Researcher: The target is ClpS, the ATP-dependent Clp protease adapter protein, from unclassified Spirulinaceae.

Target sequence: MSTKVLDKPSVVEKTSTIRKPAPRYRVLLHNDDFNSMEYVVQTLMKTVAGLTQPQAVSIMMEAHNSGIALVITCALEHAEFYCETLCNHGLTSTIEPDE

Starting minibinder: EERRRRYLEIFKEFYEVFKEYYKEYSKENNDEKTKKMKRYLDFFEFMDQILKENDDEYDDDDLEFILDFLIYILRDVFGDDGDDLLRRLLRRR

Predicted structure:
């Protein structure tokens, strides 16, 4: 929740000589025979910012058909948050390195 | 546009056929297949509502993916007979 007052750290991003991209992680959704498909779709949309309804439906259908589906690829901290949030809502989710 | 209407008509016909089959099957059965069919039927009802209200958010590729899912479901529930049923639905339209 970032709408409240933030400590305003001065982020001095000096010219970096490091060109290596940040590690990325895949957030995966596993098949779910217990929750309704509607609940899965709605939970995906509420958890992953910017995910559209057609995208969430597609992810749910892929997980059903194949057993697993890619939800999003993102930085580790975001992937951990998404995975934890999905699991807290009763879904089965894991993360793995995008390499 | 004509292809989109065809896709939506196929979905609607499938939903109605599946709903009627579930009603007959569930009269005498309360097994794992019945539970699976009910779960699919609830999803089809959800999709029917959102396609009526938001069909322009779903492009032709989205609709094709939904139809592919219907094929998967027919095979999962009816085995090889599901392919014949889908072919009949596609030929009629």
């Amino acid at each position: 929740m970032s709408t409240k007052v933030l400590d305003k750290p001065s982020v001095v991003e000096k010219t970096s000589t490091i060109r290596k991209p940040a590690p990325r992680y895949r957030v995966l959704l596993h098949n779910d025979d217990f929750n309704s498909m509607e609940y899965v779709v709605q939970t995906l949309m509420k958890t992953v910012a910017g995910l559209t309804q057609p995208q969430a439906v597609s992810i749910m259908m892929e997980a059903h058909n194949s057993g697993i589906a890619l939800v999003i690829t993102c930085a580790l901290e975001h992937a951990e948050f998404y995975c934890e949030t999905l699991c807290n809502h009763g879904l089965t989710s894991t993360i793995e390195p995008d390499e | 546009e004509e292809r989109r209407r065809r896709y939506l008509e196929i979905f609607k016909e499938f939903y109605e056929v599946f709903k009627e089959y579930y009603k007959e099957y569930s009269k005498e059965n309360n097994d794992e297949k019945t539970k699976k069919m009910k779960r699919y039927l609830d999803f089809f009802e959800f999709m029917d509502q959102i396609l009526k209200e938001n069909d322009d958010e779903y492009d032709d590729d989205d609709l094709e993916f939904i139809l592919d899912f219907l094929i998967y479901i027919l095979r999962d529930v009816f085995g090889d007979d599901g392919d014949d049923l889908l072919r009949r639905l596609l030929r009629r339209r």

How does this design sit?

Modeller: Its second and third helices cover a largely helical patch that includes the target's Met37, Val57, Met60 and Met61. Aromatic and aliphatic side chains make most of the contact, with hydrogen bonds around them. All structures and binding effects here are computed estimates, untested by experiment.

Researcher: Gain, loss or no change from editing the binder's Phe46 to Gly?

Modeller: A large predicted loss. The ring, on the second helix, rests against the target's Glu38 and Val41, and the mutant has no reliable placement. Glycine removes that cover and may also loosen the helix.

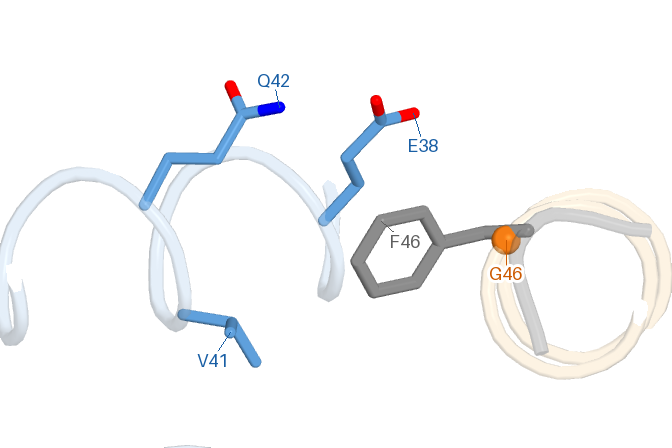
Phe46 to Gly, overlaid on the baseline pose, with the old side chain gray, the new residue orange and target Glu38, Val41 and Gln42 blue. Each close-up shows one of several predicted models, with close polar atoms joined by dashes; the text goes by what most predictions agree on, which may be fewer bonds.

Researcher: Briefly, how does Ile66 to Ser change binding?

Modeller: It sharply erodes predicted binding. Ile66, on the binder's third helix, leans against target Met61. Small, polar serine hardly reaches that greasy side chain.

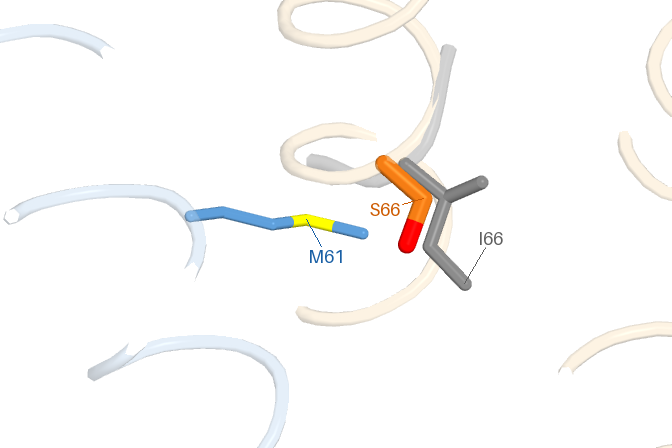
Ile66 to Ser, beside target Met61.

Researcher: What would you expect from Asp62 to Ile with Phe69 to His?

Modeller: Much weaker predicted binding, with no dependable pose. Binder Asp62 only grazes target Pro54, but Phe69 nestles among the target's Met37, Met61, His64 and Asn65. A more polar ring plausibly suits those methionines poorly, though the two edits cannot be separated.

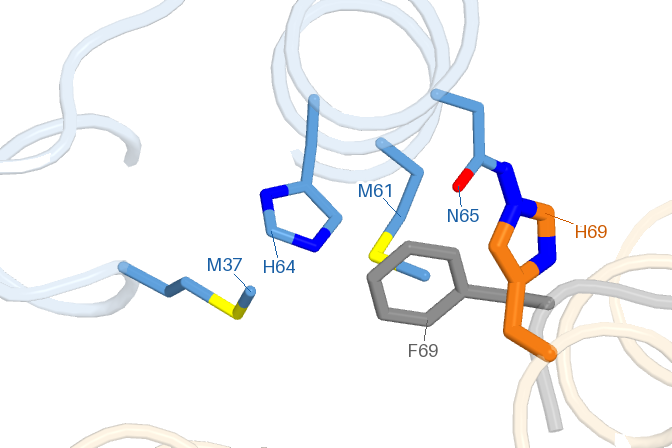
Phe69 to His, among target Met37, Met61, His64 and Asn65.

Researcher: How does Asp62 to Phe affect recognition of the target?

Modeller: Predicted recognition suffers. The new ring lies against the target's Pro54 and Val57, adding contact, so the contacts do not explain the decline.

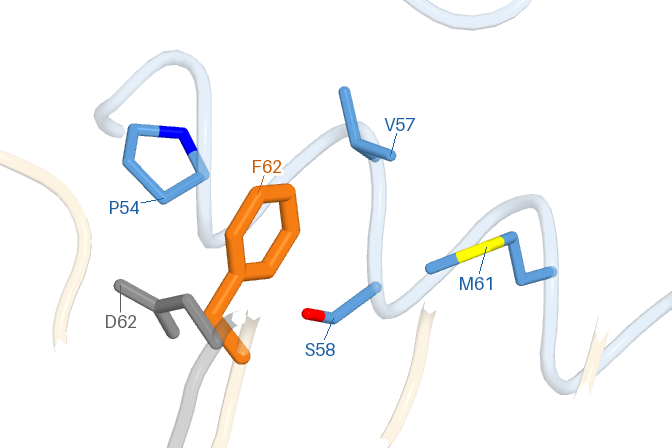
Asp62 to Phe, near target Pro54, Val57, Ser58 and Met61.

Researcher: How does the favourability of binding respond to Phe46 to Ile with Glu57 to Thr?

Modeller: It falls steeply in the prediction, and the binder's placement becomes uncertain. Binder Glu57 only skims target Pro54. Isoleucine may fail to replace the ring over target Glu38 and Val41, which would fit the glycine result, but either edit could contribute.

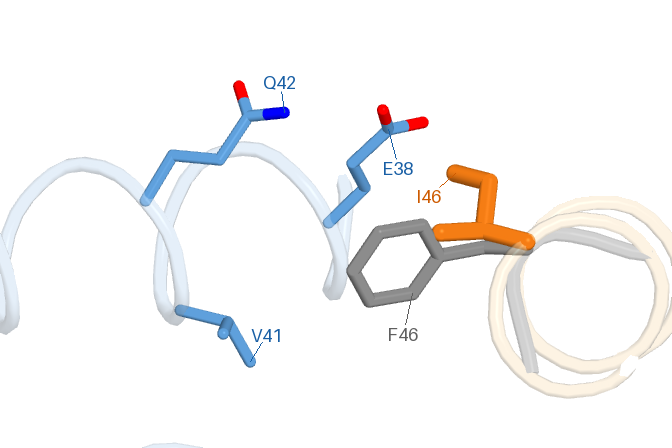
Phe46 to Ile, overlaid on the baseline pose, with target Glu38, Val41 and Gln42.

Researcher: Does the Ile66 to Gly mutant bind more tightly than the baseline?

Modeller: No, less tightly, as modelled. Like serine, glycine all but loses target Met61, suggesting that nonpolar bulk matters here. The contacts leave unexplained why serine fares worse.

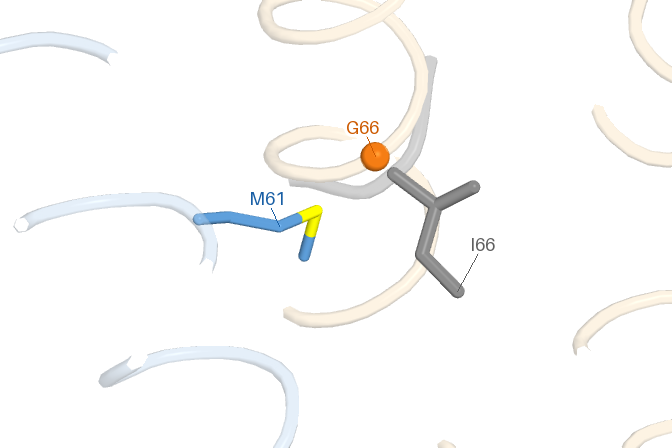
Ile66 to Gly, beside target Met61.

Researcher: Gain, loss or no change from Ile50 to Met with Tyr72 to Glu?

Modeller: Essentially no predicted change, so neither is kept. Methionine preserves isoleucine's contact with target Gln53. Tyrosine meets the target's His64 and Asn65, while glutamate retains only Asn65, apparently at little cost.

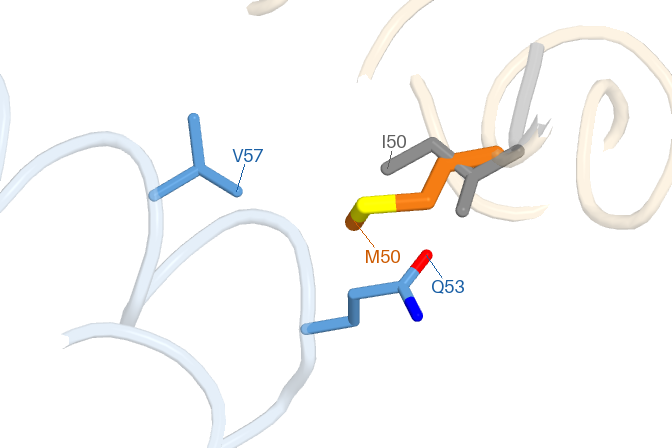
Ile50 to Met, near target Gln53 and Val57.

Researcher: How does Arg39 to Asp with Tyr40 to Phe change binding?

Modeller: It severely erodes predicted binding, leaving no trustworthy pose. Binder Arg39 hydrogen-bonds to the backbone of target Asp32 and Asn35 and forms a salt bridge with Asp33, so aspartate would probably be repelled by this acidic loop. Phenylalanine also lacks the hydroxyl that links Tyr40 to target His64. Each edit's share is unknown.

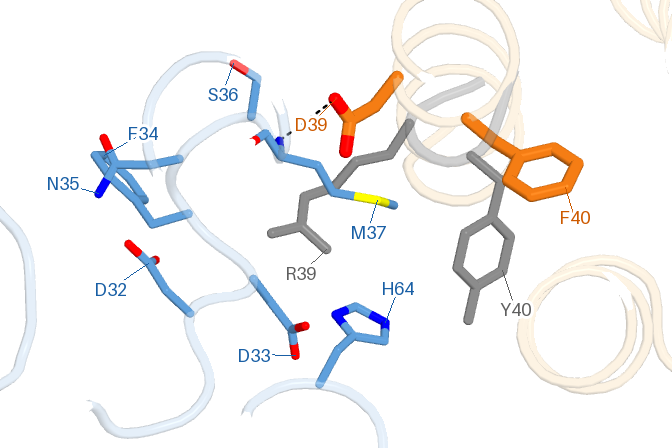
Arg39 to Asp and Tyr40 to Phe, with target Asp32 through Met37 and His64.

Researcher: What should Tyr58 to Asn with Asp62 to Asn do to binding strength?

Modeller: The prediction is a great weakening, with no convincing bound arrangement. Tyr58, in a binder loop, hydrogen-bonds to target Gln53 and covers Pro54, which binder Asp62 merely brushes. Asparagine may be too short to stand in for tyrosine, though neither edit is isolated.

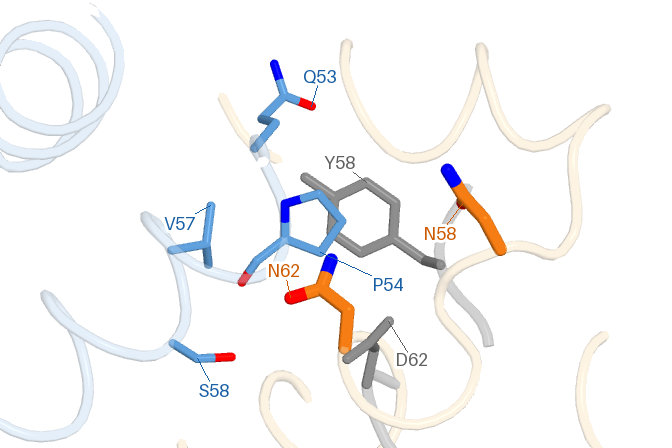
Tyr58 to Asn and Asp62 to Asn, overlaid on the baseline pose, with target Gln53, Pro54, Val57 and Ser58.

Researcher: What does Glu57 to Met do to recognition?

Modeller: Predicted recognition improves, and this mutant replaces the starting design as the baseline. At the end of the second helix, methionine settles against target Pro54, which glutamate scarcely reached. A nonpolar chain probably suits the proline ring better. Binder Tyr58 also gains close contact with target Gln53.

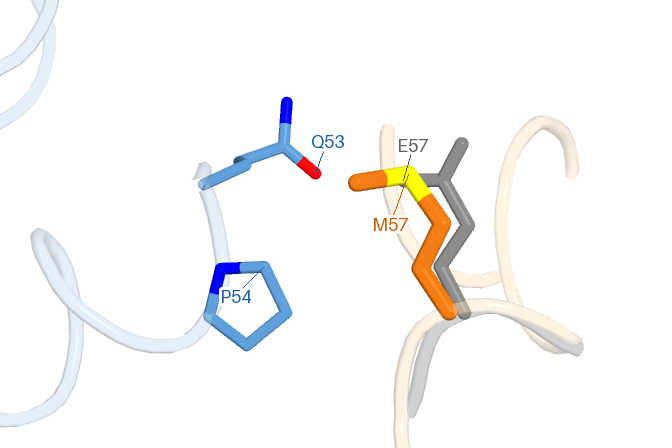
Glu57 to Met, near target Gln53 and Pro54.

Researcher: How is the favourability of binding affected by Tyr40 to Glu?

Modeller: It goes down in the prediction. Glutamate still hydrogen-bonds to target His64 but loses the ring's contact with target Met37, and binder Tyr72 slips off His64. The hydrogen bond alone seems insufficient.

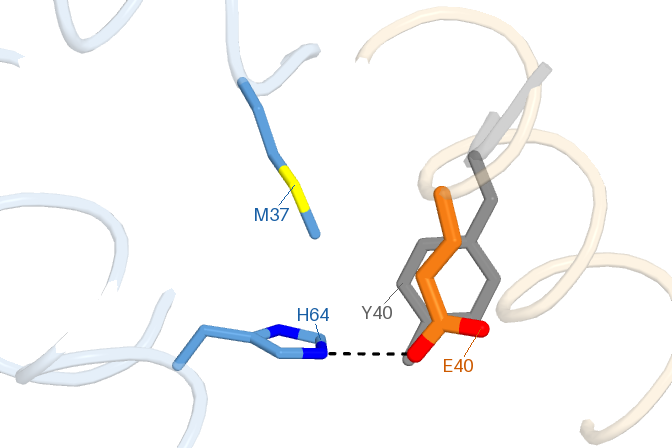
Tyr40 to Glu, with target Met37 and His64.

Researcher: Does the Phe65 to Lys mutant bind more tightly than the baseline?

Modeller: Yes, more tightly by prediction, and the edit is carried forward. The ring on the third helix lies against the target's Ser58 and Met61, whereas lysine only brushes them, so contacts do not explain the gain. Attraction to nearby target Glu62 is one possibility.

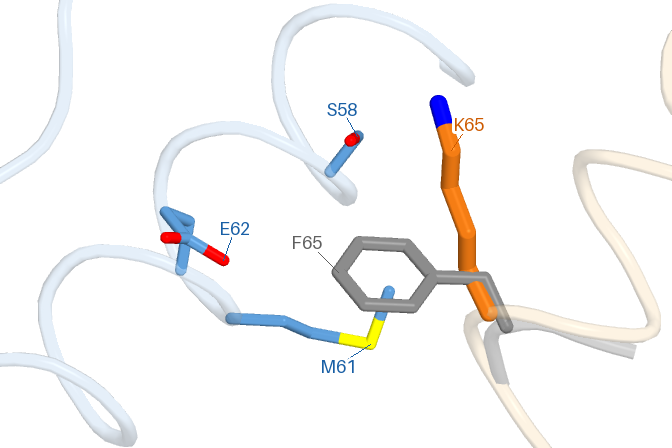
Phe65 to Lys, near target Ser58, Met61 and Glu62.

Researcher: Gain, loss or no change from Phe69 to Arg?

Modeller: A large predicted loss, with no reliable docking. The edit puts a charge where the ring fits against target Met37, Met61, His64 and Asn65. Like the earlier histidine-containing mutant, it suggests this spot needs a nonpolar side chain.

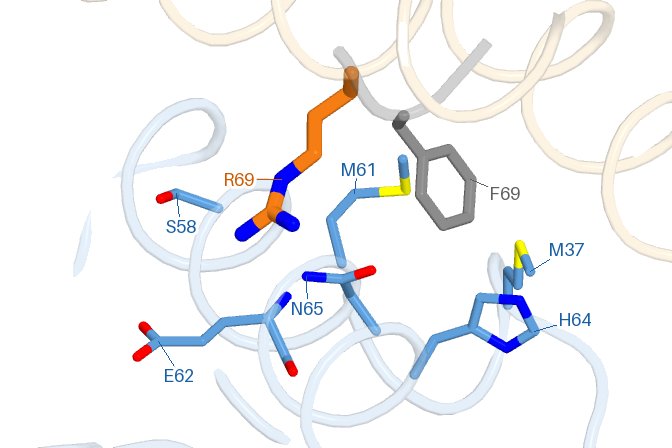
Phe69 to Arg, among target Met37, Met61, His64 and Asn65.

Researcher: How does Met47 to Leu with Ile50 to Leu change binding?

Modeller: It boosts predicted binding, and both join the baseline. The leucines keep the respective contacts with target Val57 and Gln53. Binder Phe43 now reaches target Met61, and binder Asp62 closes onto target Pro54. The pair may seat the helices more snugly, but neither earns the credit alone.

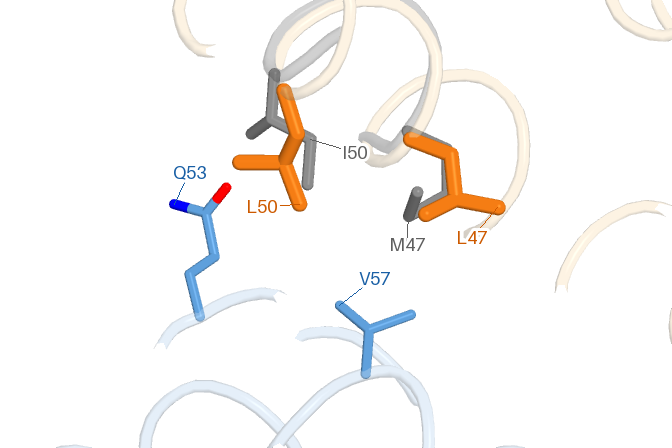
Met47 to Leu and Ile50 to Leu, with target Gln53 and Val57.

Researcher: What would you expect Tyr72 to Asn to do to binding strength?

Modeller: Next to nothing, as predicted, and the baseline stays. Asparagine gives up target His64 but stays against Asn65 and adds a hydrogen bond to it.

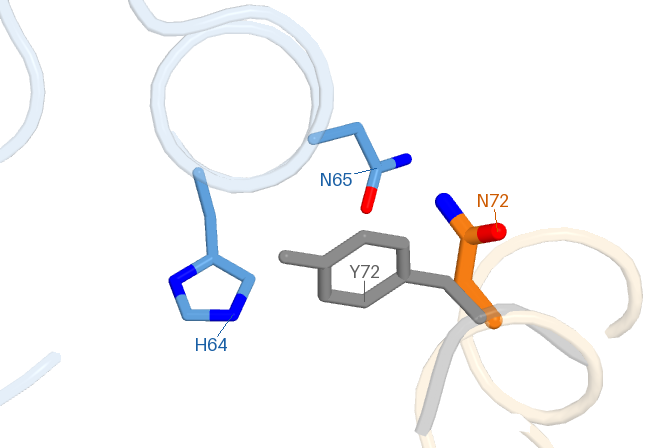
Tyr72 to Asn, beside target His64 and Asn65.

Researcher: And the effect of Tyr72 to Pro on recognition?

Modeller: Modelled recognition looks essentially the same, so tyrosine stays. Proline loses target His64 and hardly meets Asn65, and binder Phe69 loses target Met37. Since proline also tends to disrupt helices, this position seems very tolerant.

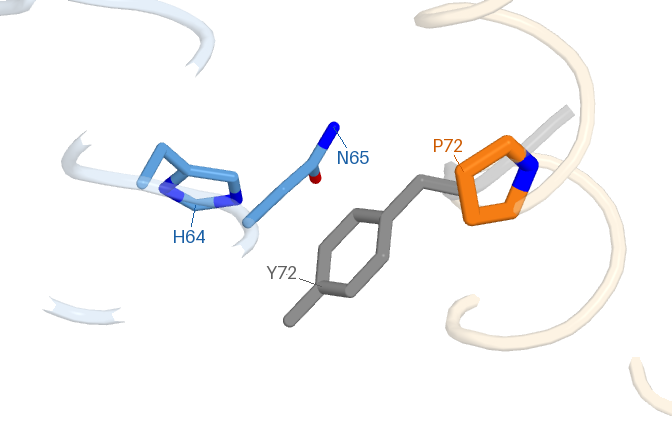
Tyr72 to Pro, beside target His64 and Asn65.

Researcher: Which design is best overall?

Modeller: The one carrying Met47 to Leu, Ile50 to Leu, Glu57 to Met and Phe65 to Lys. It is predicted to be far better than the start, with a confidently modelled interface.

Final sequence: EERRRRYLEIFKEFYEVFKEYYKEYSKENNDEKTKKMKRYLDFFEFLDQLLKENDDMYDDDDLEKILDFLIYILRDVFGDDGDDLLRRLLRRR

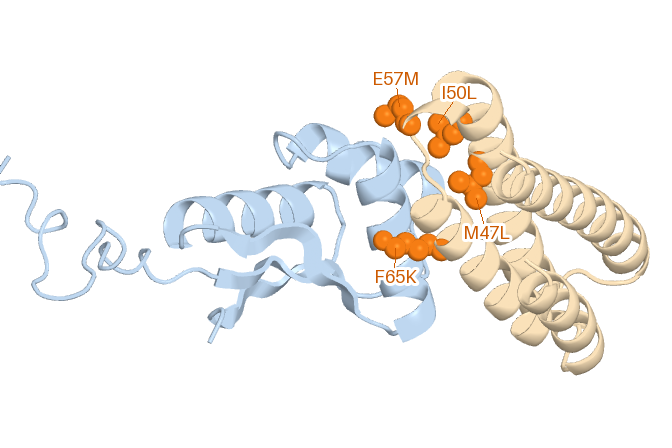
The final complex, with the target pale blue, the binder pale orange and side chains that differ from the start as orange spheres.

Researcher: What does this target want from a binder?

Modeller: The predictions favour a nonpolar core: binder Phe46 over target Val41, Ile66 against target Met61, and Phe69 and Tyr40 around target Met37 and His64. Binder Phe43 also lies among the methionines, though no edit probes it. Around that core, they favour binder Arg39 at the acidic loop and Tyr58 at target Gln53, along with leucines at 47 and 50, all on evidence from paired edits. They also prefer methionine at binder position 57, against target Pro54, and lysine over phenylalanine at binder position 65. Position 72 is forgiving.

They disfavour shrinking binder positions 46 or 66, putting glutamate at 40 or arginine at 69, and adding greasy bulk at 62. More contact does not by itself mean better predicted binding.